# Fitting a minibinder to YwnH

How does a small protein cover an oily patch that is ringed by charges of both signs? That is the problem posed by this site on YwnH, a putative phosphinothricin acetyltransferase from Alphaproteobacteria. Its helices offer nonpolar phenylalanine, leucine, valine and alanine side chains, while glutamates, arginines and a lysine lie around them. All structures and binding outcomes here are computer predictions, not measurements.

The target sequence is: MRDDGPSTRIAPITLDDVEGFHAALDSVARERRFLASFEAPPLEAAQVFVEANLREGNPHFVAHEGGRIVGWCDIKRSGRPVHAHCGVMGMGVVADRRGAGIGRALLGATLAAARAAGLLRVDLDVRAANTPAIALYERMGFRHEGRKVAAYNVDGAFDDLLVMGLVWPEGAAG

The starting binder, 64 residues long, is: MVEYIEGNPAFPVGNGLYIVIDEDDDFLVWRYKDGEFENLSFPLSPEEDALKLYERLREKYRNE

Here is the predicted structure of the unmutated complex.
Amino acid sequence: MRDDGPSTRIAPITLDDVEGFHAALDSVARERRFLASFEAPPLEAAQVFVEANLREGNPHFVAHEGGRIVGWCDIKRSGRPVHAHCGVMGMGVVADRRGAGIGRALLGATLAAARAAGLLRVDLDVRAANTPAIALYERMGFRHEGRKVAAYNVDGAFDDLLVMGLVWPEGAAG
Amino acid sequence: MVEYIEGNPAFPVGNGLYIVIDEDDDFLVWRYKDGEFENLSFPLSPEEDALKLYERLREKYRNE
């Protein structure tokens, strides 16, 4: 019989999840390795962001595990009219739960919701040193679209920013 | 008077807070304190969401 690991549930975020989402984001940001910021915005900012995503129908999923949120993925539609068919993705998984397929499950659910909502393109930026994330994005259909050299400086360690995009056939086909 | 934060137009709104319009026409809330600027927000649209955040943060930081 197969051992049951921690039970992980991927679900759309609700307003009851804001504190858990904020805590997960803050823990990843404070690693100073993956995100552009070094700490989460204030809890009030997370509240407003989640309220906005729910109101606008922007896909925003969290991974629940034992009463804790251990990861998130969100796609916010562009505010600029010429980019209205595009969304920008953000995601993360807390350090102790990486490598267990949670990121793939979050991304899969969020991309499916974005496509169903009529988006044609999803954009993301990722640090060049984040090879596991890049590999995941490539497997999920993202393609490399650019490289901004030395775009990050974290404690004197420079890293490049990779620009990736996913375009669904509805957006790419004539 | 229009200021710029990281090349984006920035509008002071009191208590060291700024409403900033980014390259995607999304709105951000930033803070200036002790010689440094700090982004306090996710990208928000419409502007009303940034104003909601500003009002909540204004109360939080009114003694600063």
């Amino acid at each position: 019989m197969r051992d049951d690991g921690p039970s992980t549930r991927i679900a759309p975020i609700t307003l009851d999840d804001v504190e858990g989402f904020h805590a997960a984001l803050d823990s990843v940001a404070r690693e100073r390795r993956f995100l552009a910021s070094f700490e989460a915005p204030p809890l009030e900012a997370a509240q407003v962001f989640v309220e906005a995503n729910l109101r606008e129908g922007n896909p925003h999923f969290v991974a629940h595990e034992g009463g804790r949120i251990v990861g998130w993925c969100d796609i916010k539609r562009s505010g600029r009219p010429v980019h209205a068919h595009c969304g920008v993705m953000g995601m993360g998984v807390v350090a102790d739960r990486r490598g267990a397929g949670i990121g793939r499950a979050l991304l899969g659910a969020t991309l499916a919701a974005a496509r169903a909502a009529g988006l044609l393109r999803v954009d993301l930026d990722v640090r060049a040193a984040n090879t596991p994330a890049i590999a995941l994005y490539e497997r999920m259909g993202f393609r490399h679209e650019g490289r901004k050299v030395a775009a990050y400086n974290v404690d004197g360690a420079f890293d490049d920013l990779l620009v990736m995009g996913l375009v669904w056939p509805e957006g790419a086909a004539g | 008077m229009v200021e710029y934060i990281e090349g984006n137009p920035a509008f002071p709104v009191g208590n060291g807070l700024y409403i900033v319009i980014d390259e995607d026409d999304d709105f951000l809330v930033w803070r200036y304190k002790d010689g440094e600027f700090e982004n306090l927000s996710f990208p928000l649209s419409p502007e009303e969401d940034a104003l909601k955040l500003y009002e909540r943060l204004r109360e939080k930081y009114r003694n600063e």

Each mutant carries one change and is compared with the reference, the best design up to that point. The starting binder is the first reference.

## The binder's strands and adjoining loops

Binder Pro43 sits in a strand and rests against target Lys76. Is P43A predicted to be good or bad for binding?

Neither, and the reference stays. Alanine only grazes Lys76, and a backbone hydrogen bond from binder Glu23 to target Arg80 disappears. The proline ring's contact seems to contribute little.

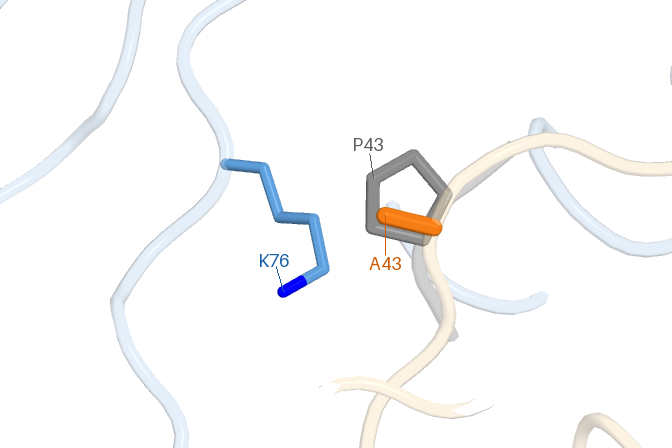
P43A beside target Lys76, with the old side chain in gray, the new one in orange and target residues in blue. Here and below, any dashes link polar atoms that lie close in one sampled model; the description keeps to bonds found in a majority of the models.

Binder Glu38, on the preceding strand, lies close to another negative charge, target Glu39. Does predicted binding get worse or better with E38K?

Better, most likely, and this mutant becomes the reference. Lysine forms a salt bridge with Glu39. Reversing the charge replaces a repulsion with an attraction, which probably explains the gain.

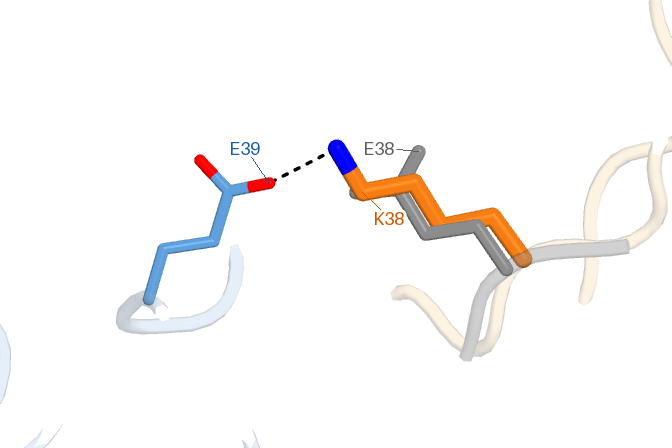
E38K with target Glu39.

Binder Ser41, in a loop, makes only light contact with target Pro41 and Ala45. True or false: S41E strengthens predicted binding.

False; the prediction is far weaker, and serine stays. The mutant cannot be placed reliably on the target, so its contacts are unknown. A long, charged side chain may have neither room nor enough water beside these nonpolar residues. Even a lightly touching position can be restrictive.

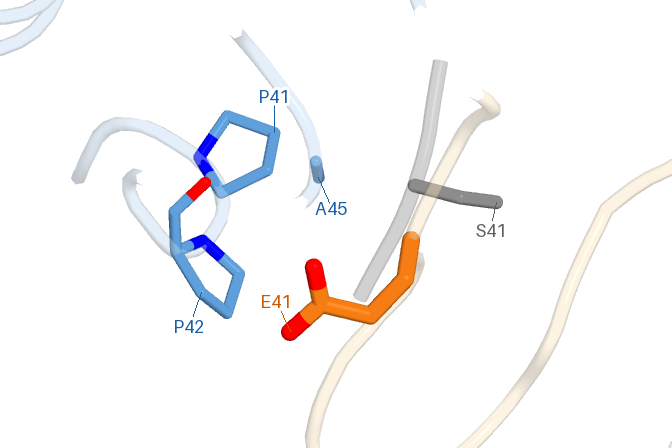
S41E laid onto the earlier design's pose, with target Pro41, Pro42 and Ala45.

## Around target Arg80 and Glu51

Binder Asp25, in a strand, lies against target Arg80 and forms a salt bridge with it. Is the D25V mutant expected to be a poorer binder than the reference?

Yes, a poorer one, and it is set aside. Valine touches target Gly79 and Arg80 but cannot pair with a charge. Hydrogen bonds from binder Asp24 and Asp26 to the backbone of this target loop also vanish. A branched, oily side chain may be a poor match for such polar surroundings.

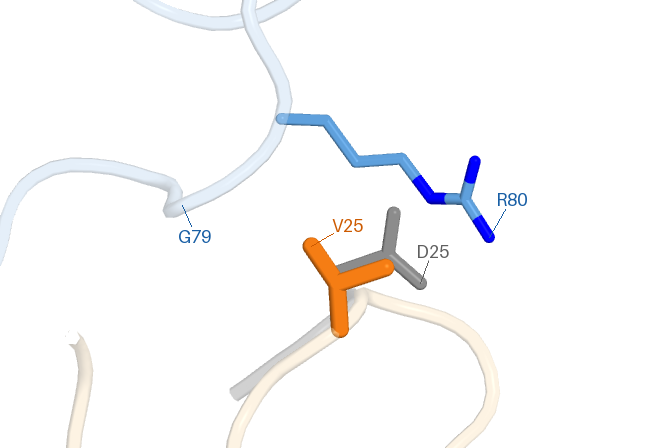
D25V with target Gly79 and Arg80.

The reference therefore still has Asp25 paired with target Arg80. Is D25Q good or bad for modelled binding?

Neither, so aspartate remains. Glutamine just brushes target Gly79 and Arg80, and the salt bridge is gone. The ion pair is apparently dispensable when the replacement is polar and uncharged, so its loss alone is unlikely to explain the valine result.

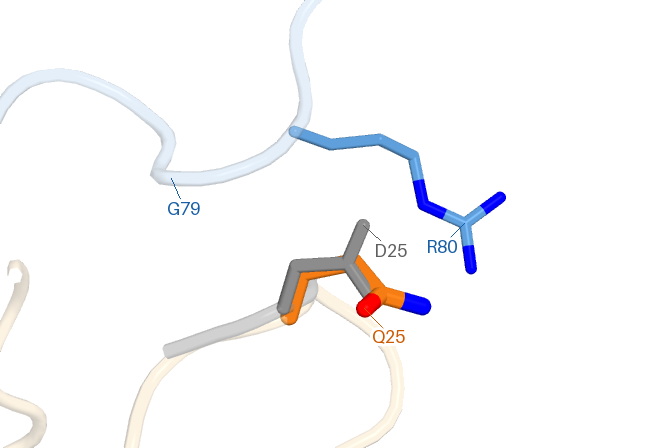
D25Q with target Gly79 and Arg80.

Arg56, on the binder's helix, lies across target Glu44 and Val48 and forms a salt bridge with Glu51. Does R56N make predicted binding worse or better?

Worse, most likely, and arginine is kept. The shorter asparagine reaches only Glu44. Binder Lys52 takes up a salt bridge with Glu51 and no longer sits by the like charge of target Arg55, but this does not make up the loss. Arginine probably does two jobs, covering Val48 with its stem and pairing with the acid at its tip.

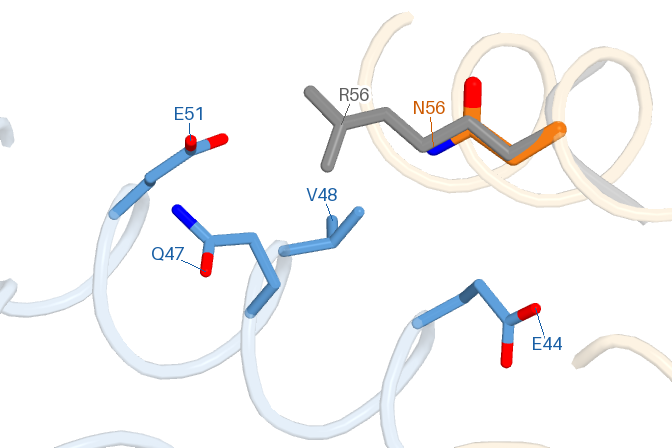
R56N with target Glu44, Gln47, Val48 and Glu51.

Back at binder Asp25, the partner of target Arg80, true or false: D25K improves predicted binding.

False; it gets weaker, and the change is dropped. Lysine lies against Arg80 without a salt bridge, and the same two hydrogen bonds are lost as with valine. A positive side chain is presumably unwelcome beside arginine. Together, the three substitutions suggest that this position suits an acidic or neutral polar residue.

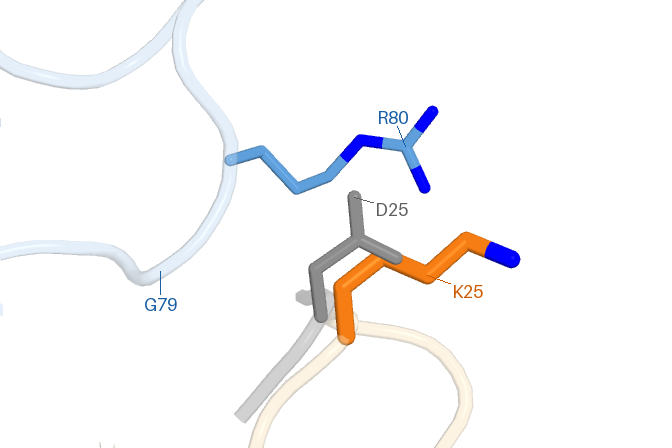
D25K with target Gly79 and Arg80.

## Between target Val48 and Lys76

Binder Leu44, in a strand, nestles against target Val48 and Phe49. Is L44M predicted to bind more poorly than the reference?

No, about equally, and leucine stays. Methionine only skims target Val48 and Lys76. Along the binder's helix, Lys52 gains contact with target Val48 and a salt bridge with Glu51, and Leu57 meets target Glu44, which may offset the looser fit. The hydrogen bonds from binder Asp24 and Asp26 disappear here too, so losing them need not be costly.

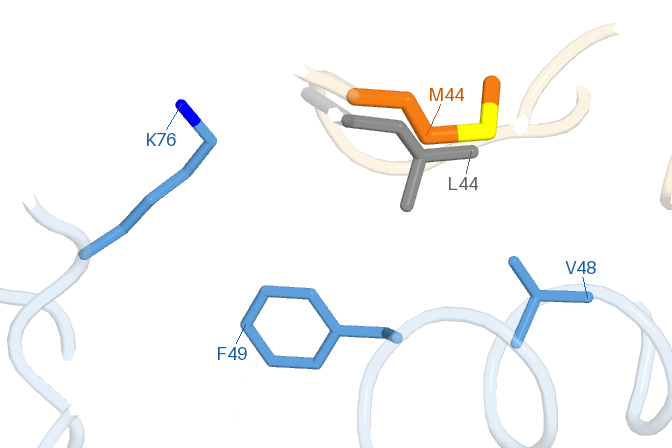
L44M with target Val48, Phe49 and Lys76.

Asp49, on the binder's helix, forms a salt bridge with target Arg55. Is D49E expected to be good or bad for binding?

Neither, and the reference is unchanged. Glutamate keeps the bridge and adds contact with target Ala52, but its extra length also brings it near the negative target Glu56. The gain and the repulsion may cancel.

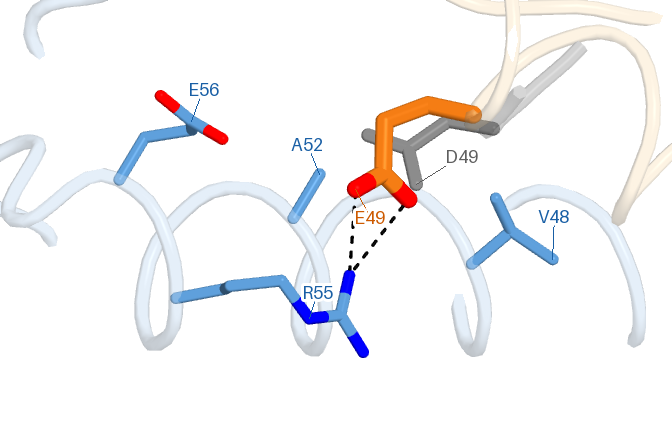
D49E with target Val48, Ala52, Arg55 and Glu56.

Binder Ser45, in a loop, makes a hydrogen bond to target Lys76. Would S45Y make computed binding worse or better?

Most likely neither, so serine is retained. Tyrosine gives up that bond and leans on target Gly79, while binder Asp24 and Asp26 again lose their bonds to the target loop. The new contact may compensate, or these polar links may simply be worth little.

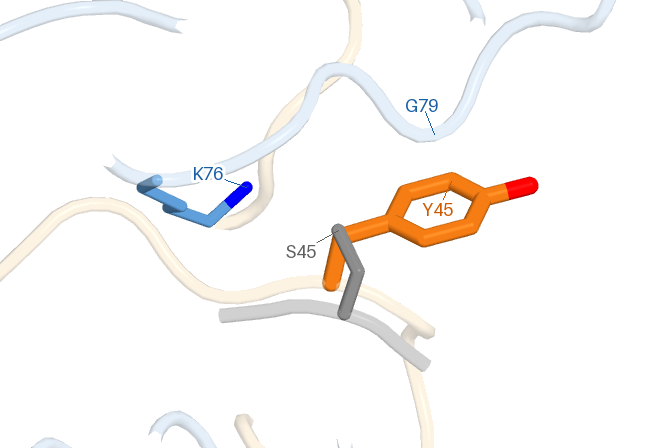
S45Y with target Lys76 and Gly79.

## The binder's outer strands and the loop facing target Arg55

Binder Leu17 lies in a strand and has no lasting contact with the target. True or false: L17F strengthens predicted binding.

True, it improves, and this mutant becomes the reference, with Lys38 carried along. Phenylalanine makes no lasting contact either. Binder Asp26 loses its bond to target Gly79, and binder Arg56 its contact with target Glu44, so the contacts do not explain the gain. The larger ring might steady the binder's own fold, but that is conjecture.

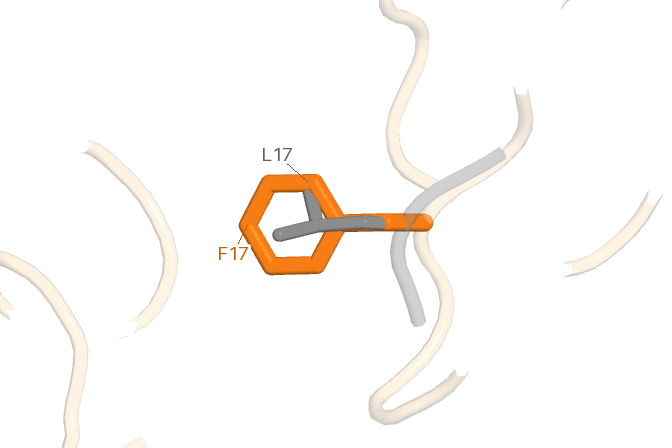
L17F, with no target residue close enough to be drawn.

Binder Glu3, in the first strand, also stands clear of the target. Is E3D a poorer binder than the reference in the model?

No, an equivalent one, and it is not adopted. Aspartate keeps the charge and stays off the target. The two contacts lost with L17F return without a clear benefit, which suggests that they matter little.

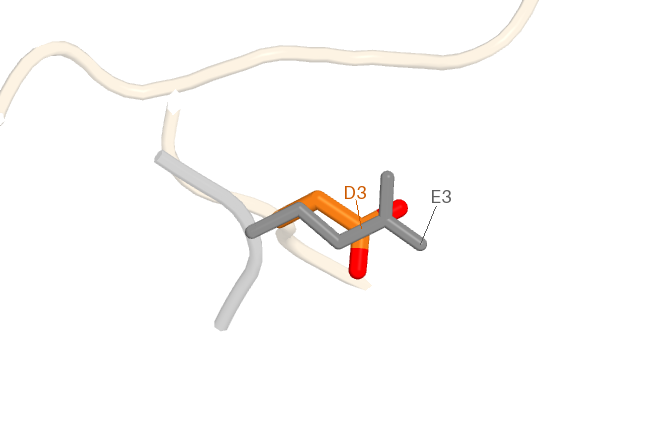
E3D, with no target residue near enough to show.

Binder Pro46, in the loop leading toward the helix, lightly touches target Arg55. Is P46K good or bad for predicted binding?

Good, and the reference now carries Lys38, Phe17 and Lys46. The new lysine makes only glancing contact with target Glu56, and binder Asp49 now also lies near that acid, an unfavorable pairing. Attraction between lysine and Glu56 could help, as could freeing the loop from proline's rigidity, but the contacts do not settle the cause.

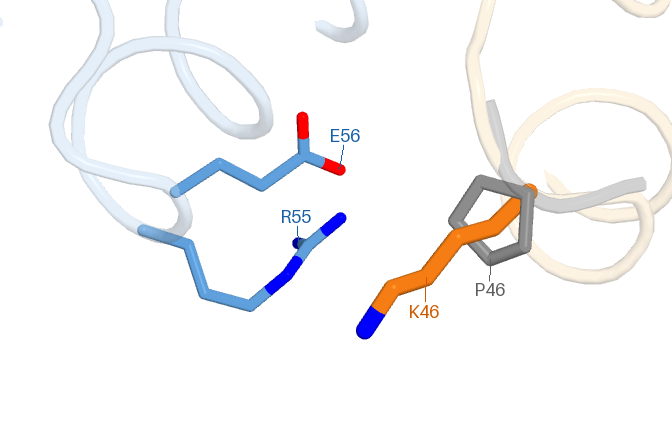
P46K with target Arg55 and Glu56.

With Lys46 in place, binder Glu3 still has no regular partner on the target. Does E3D make predicted binding worse or better in this setting?

Most likely neither, and glutamate stays. The contacts are unchanged, as is reasonable when an acid away from the interface is shortened by one carbon.

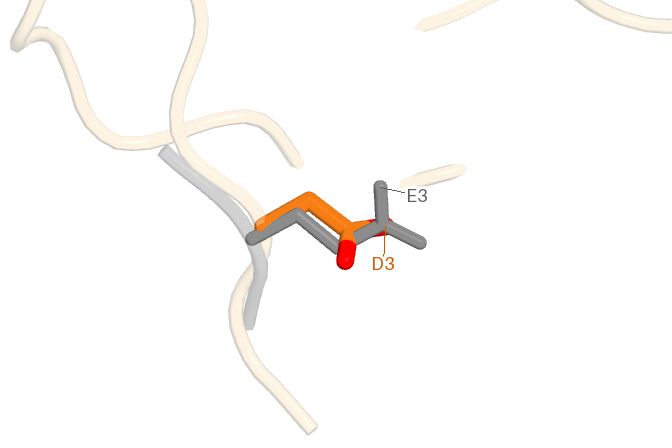
E3D in the Lys46 design, with no target residue within drawing range.

Binder Asn8, in the second strand, likewise makes no consistent contact with the target. True or false: N8Q is predicted to strengthen binding.

False; the prediction is essentially unchanged, and asparagine remains. Glutamine offers the same amide on a longer stem and still finds no partner on the target.

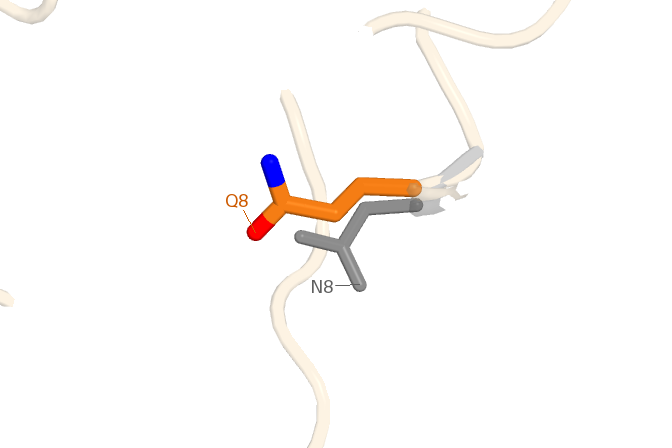
N8Q, with no target residue close enough to appear.

## The target's nonpolar patch

Leu53, on the binder's helix, fits against target Glu44, Ala45 and Val48. Is L53M expected to bind more poorly than the reference?

Yes, and leucine is kept. Methionine holds on to Ala45 and Val48 but leaves Glu44. Binder Leu44 loses target Val48, and binder Lys52 loses a salt bridge with target Glu51. New contacts from binder Lys46 to target Glu56, a salt bridge, and from binder Lys60 to target Pro42 do not compensate. Branched leucine probably fills this space better than flexible methionine.

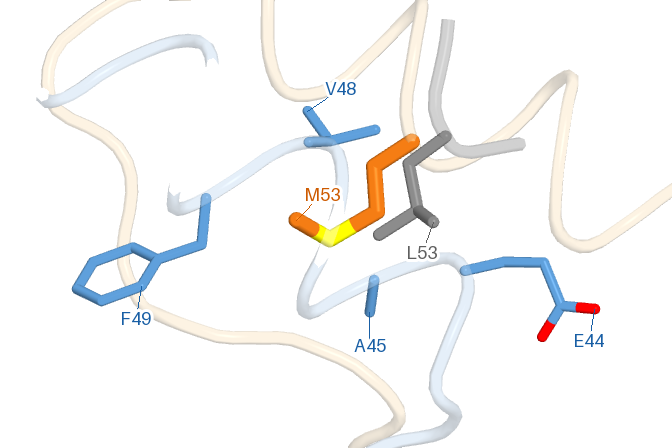
L53M with target Glu44, Ala45, Val48 and Phe49.

Binder Phe42 reaches from its strand to target Phe21, Leu25, Pro41, Ala45, Ala46 and Phe49. Is F42L good or bad for predicted binding?

Neither, and phenylalanine stays. Leucine loses the alanines but keeps the other partners. Elsewhere, binder Lys46 pairs with target Glu56 and binder Asp49 no longer lies near that acid, while binder Pro43 and Lys52 lose their links to target Lys76 and Glu51. A sizeable nonpolar side chain appears to be enough here, even without a ring.

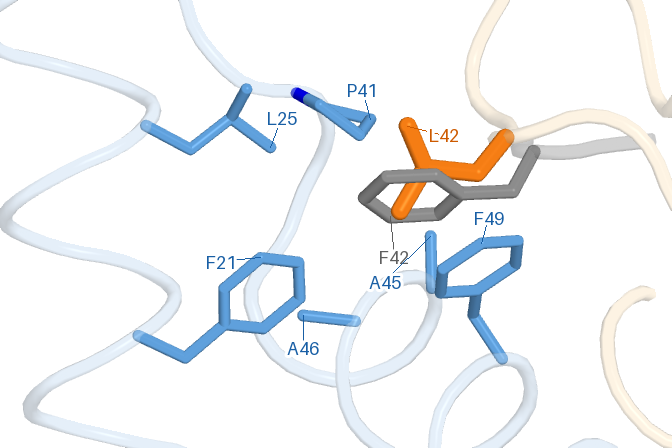
F42L with target Phe21, Leu25, Pro41, Ala45, Ala46 and Phe49.

## What the target asks of a binder

The best design combines E38K, L17F and P46K. It is predicted to bind far better than the starting binder, and its interface is modelled with confidence.

Its sequence is: MVEYIEGNPAFPVGNGFYIVIDEDDDFLVWRYKDGEFKNLSFPLSKEEDALKLYERLREKYRNE

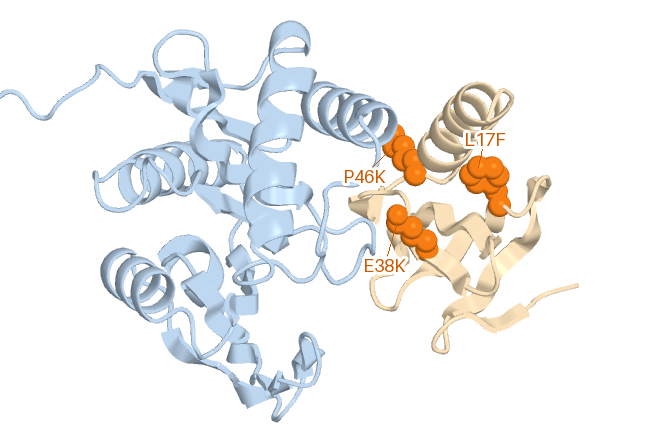
The whole final complex, with the target in pale blue, the binder in pale orange and the side chains that differ from the start as orange spheres.

The predictions favor a nonpolar center built from binder positions 42, 44 and 53, covering the patch around target Phe21, Ala45, Val48 and Phe49. Phenylalanine or leucine serves at 42 and leucine or methionine at 44, while 53 prefers leucine. Binder Arg56 extends this surface and pairs with target Glu51.

Around the rim, they favor lysine at binder position 38, opposite target Glu39, and at 46, near target Glu56. Either acid suits binder position 49, facing target Arg55, and aspartate or glutamine suits 25, beside target Arg80. Phenylalanine is favored at binder position 17 for reasons the interface does not reveal.

The changes predicted to hurt are valine or lysine at binder position 25, methionine at 53, the short asparagine at 56 and, above all, glutamate in place of the small Ser41.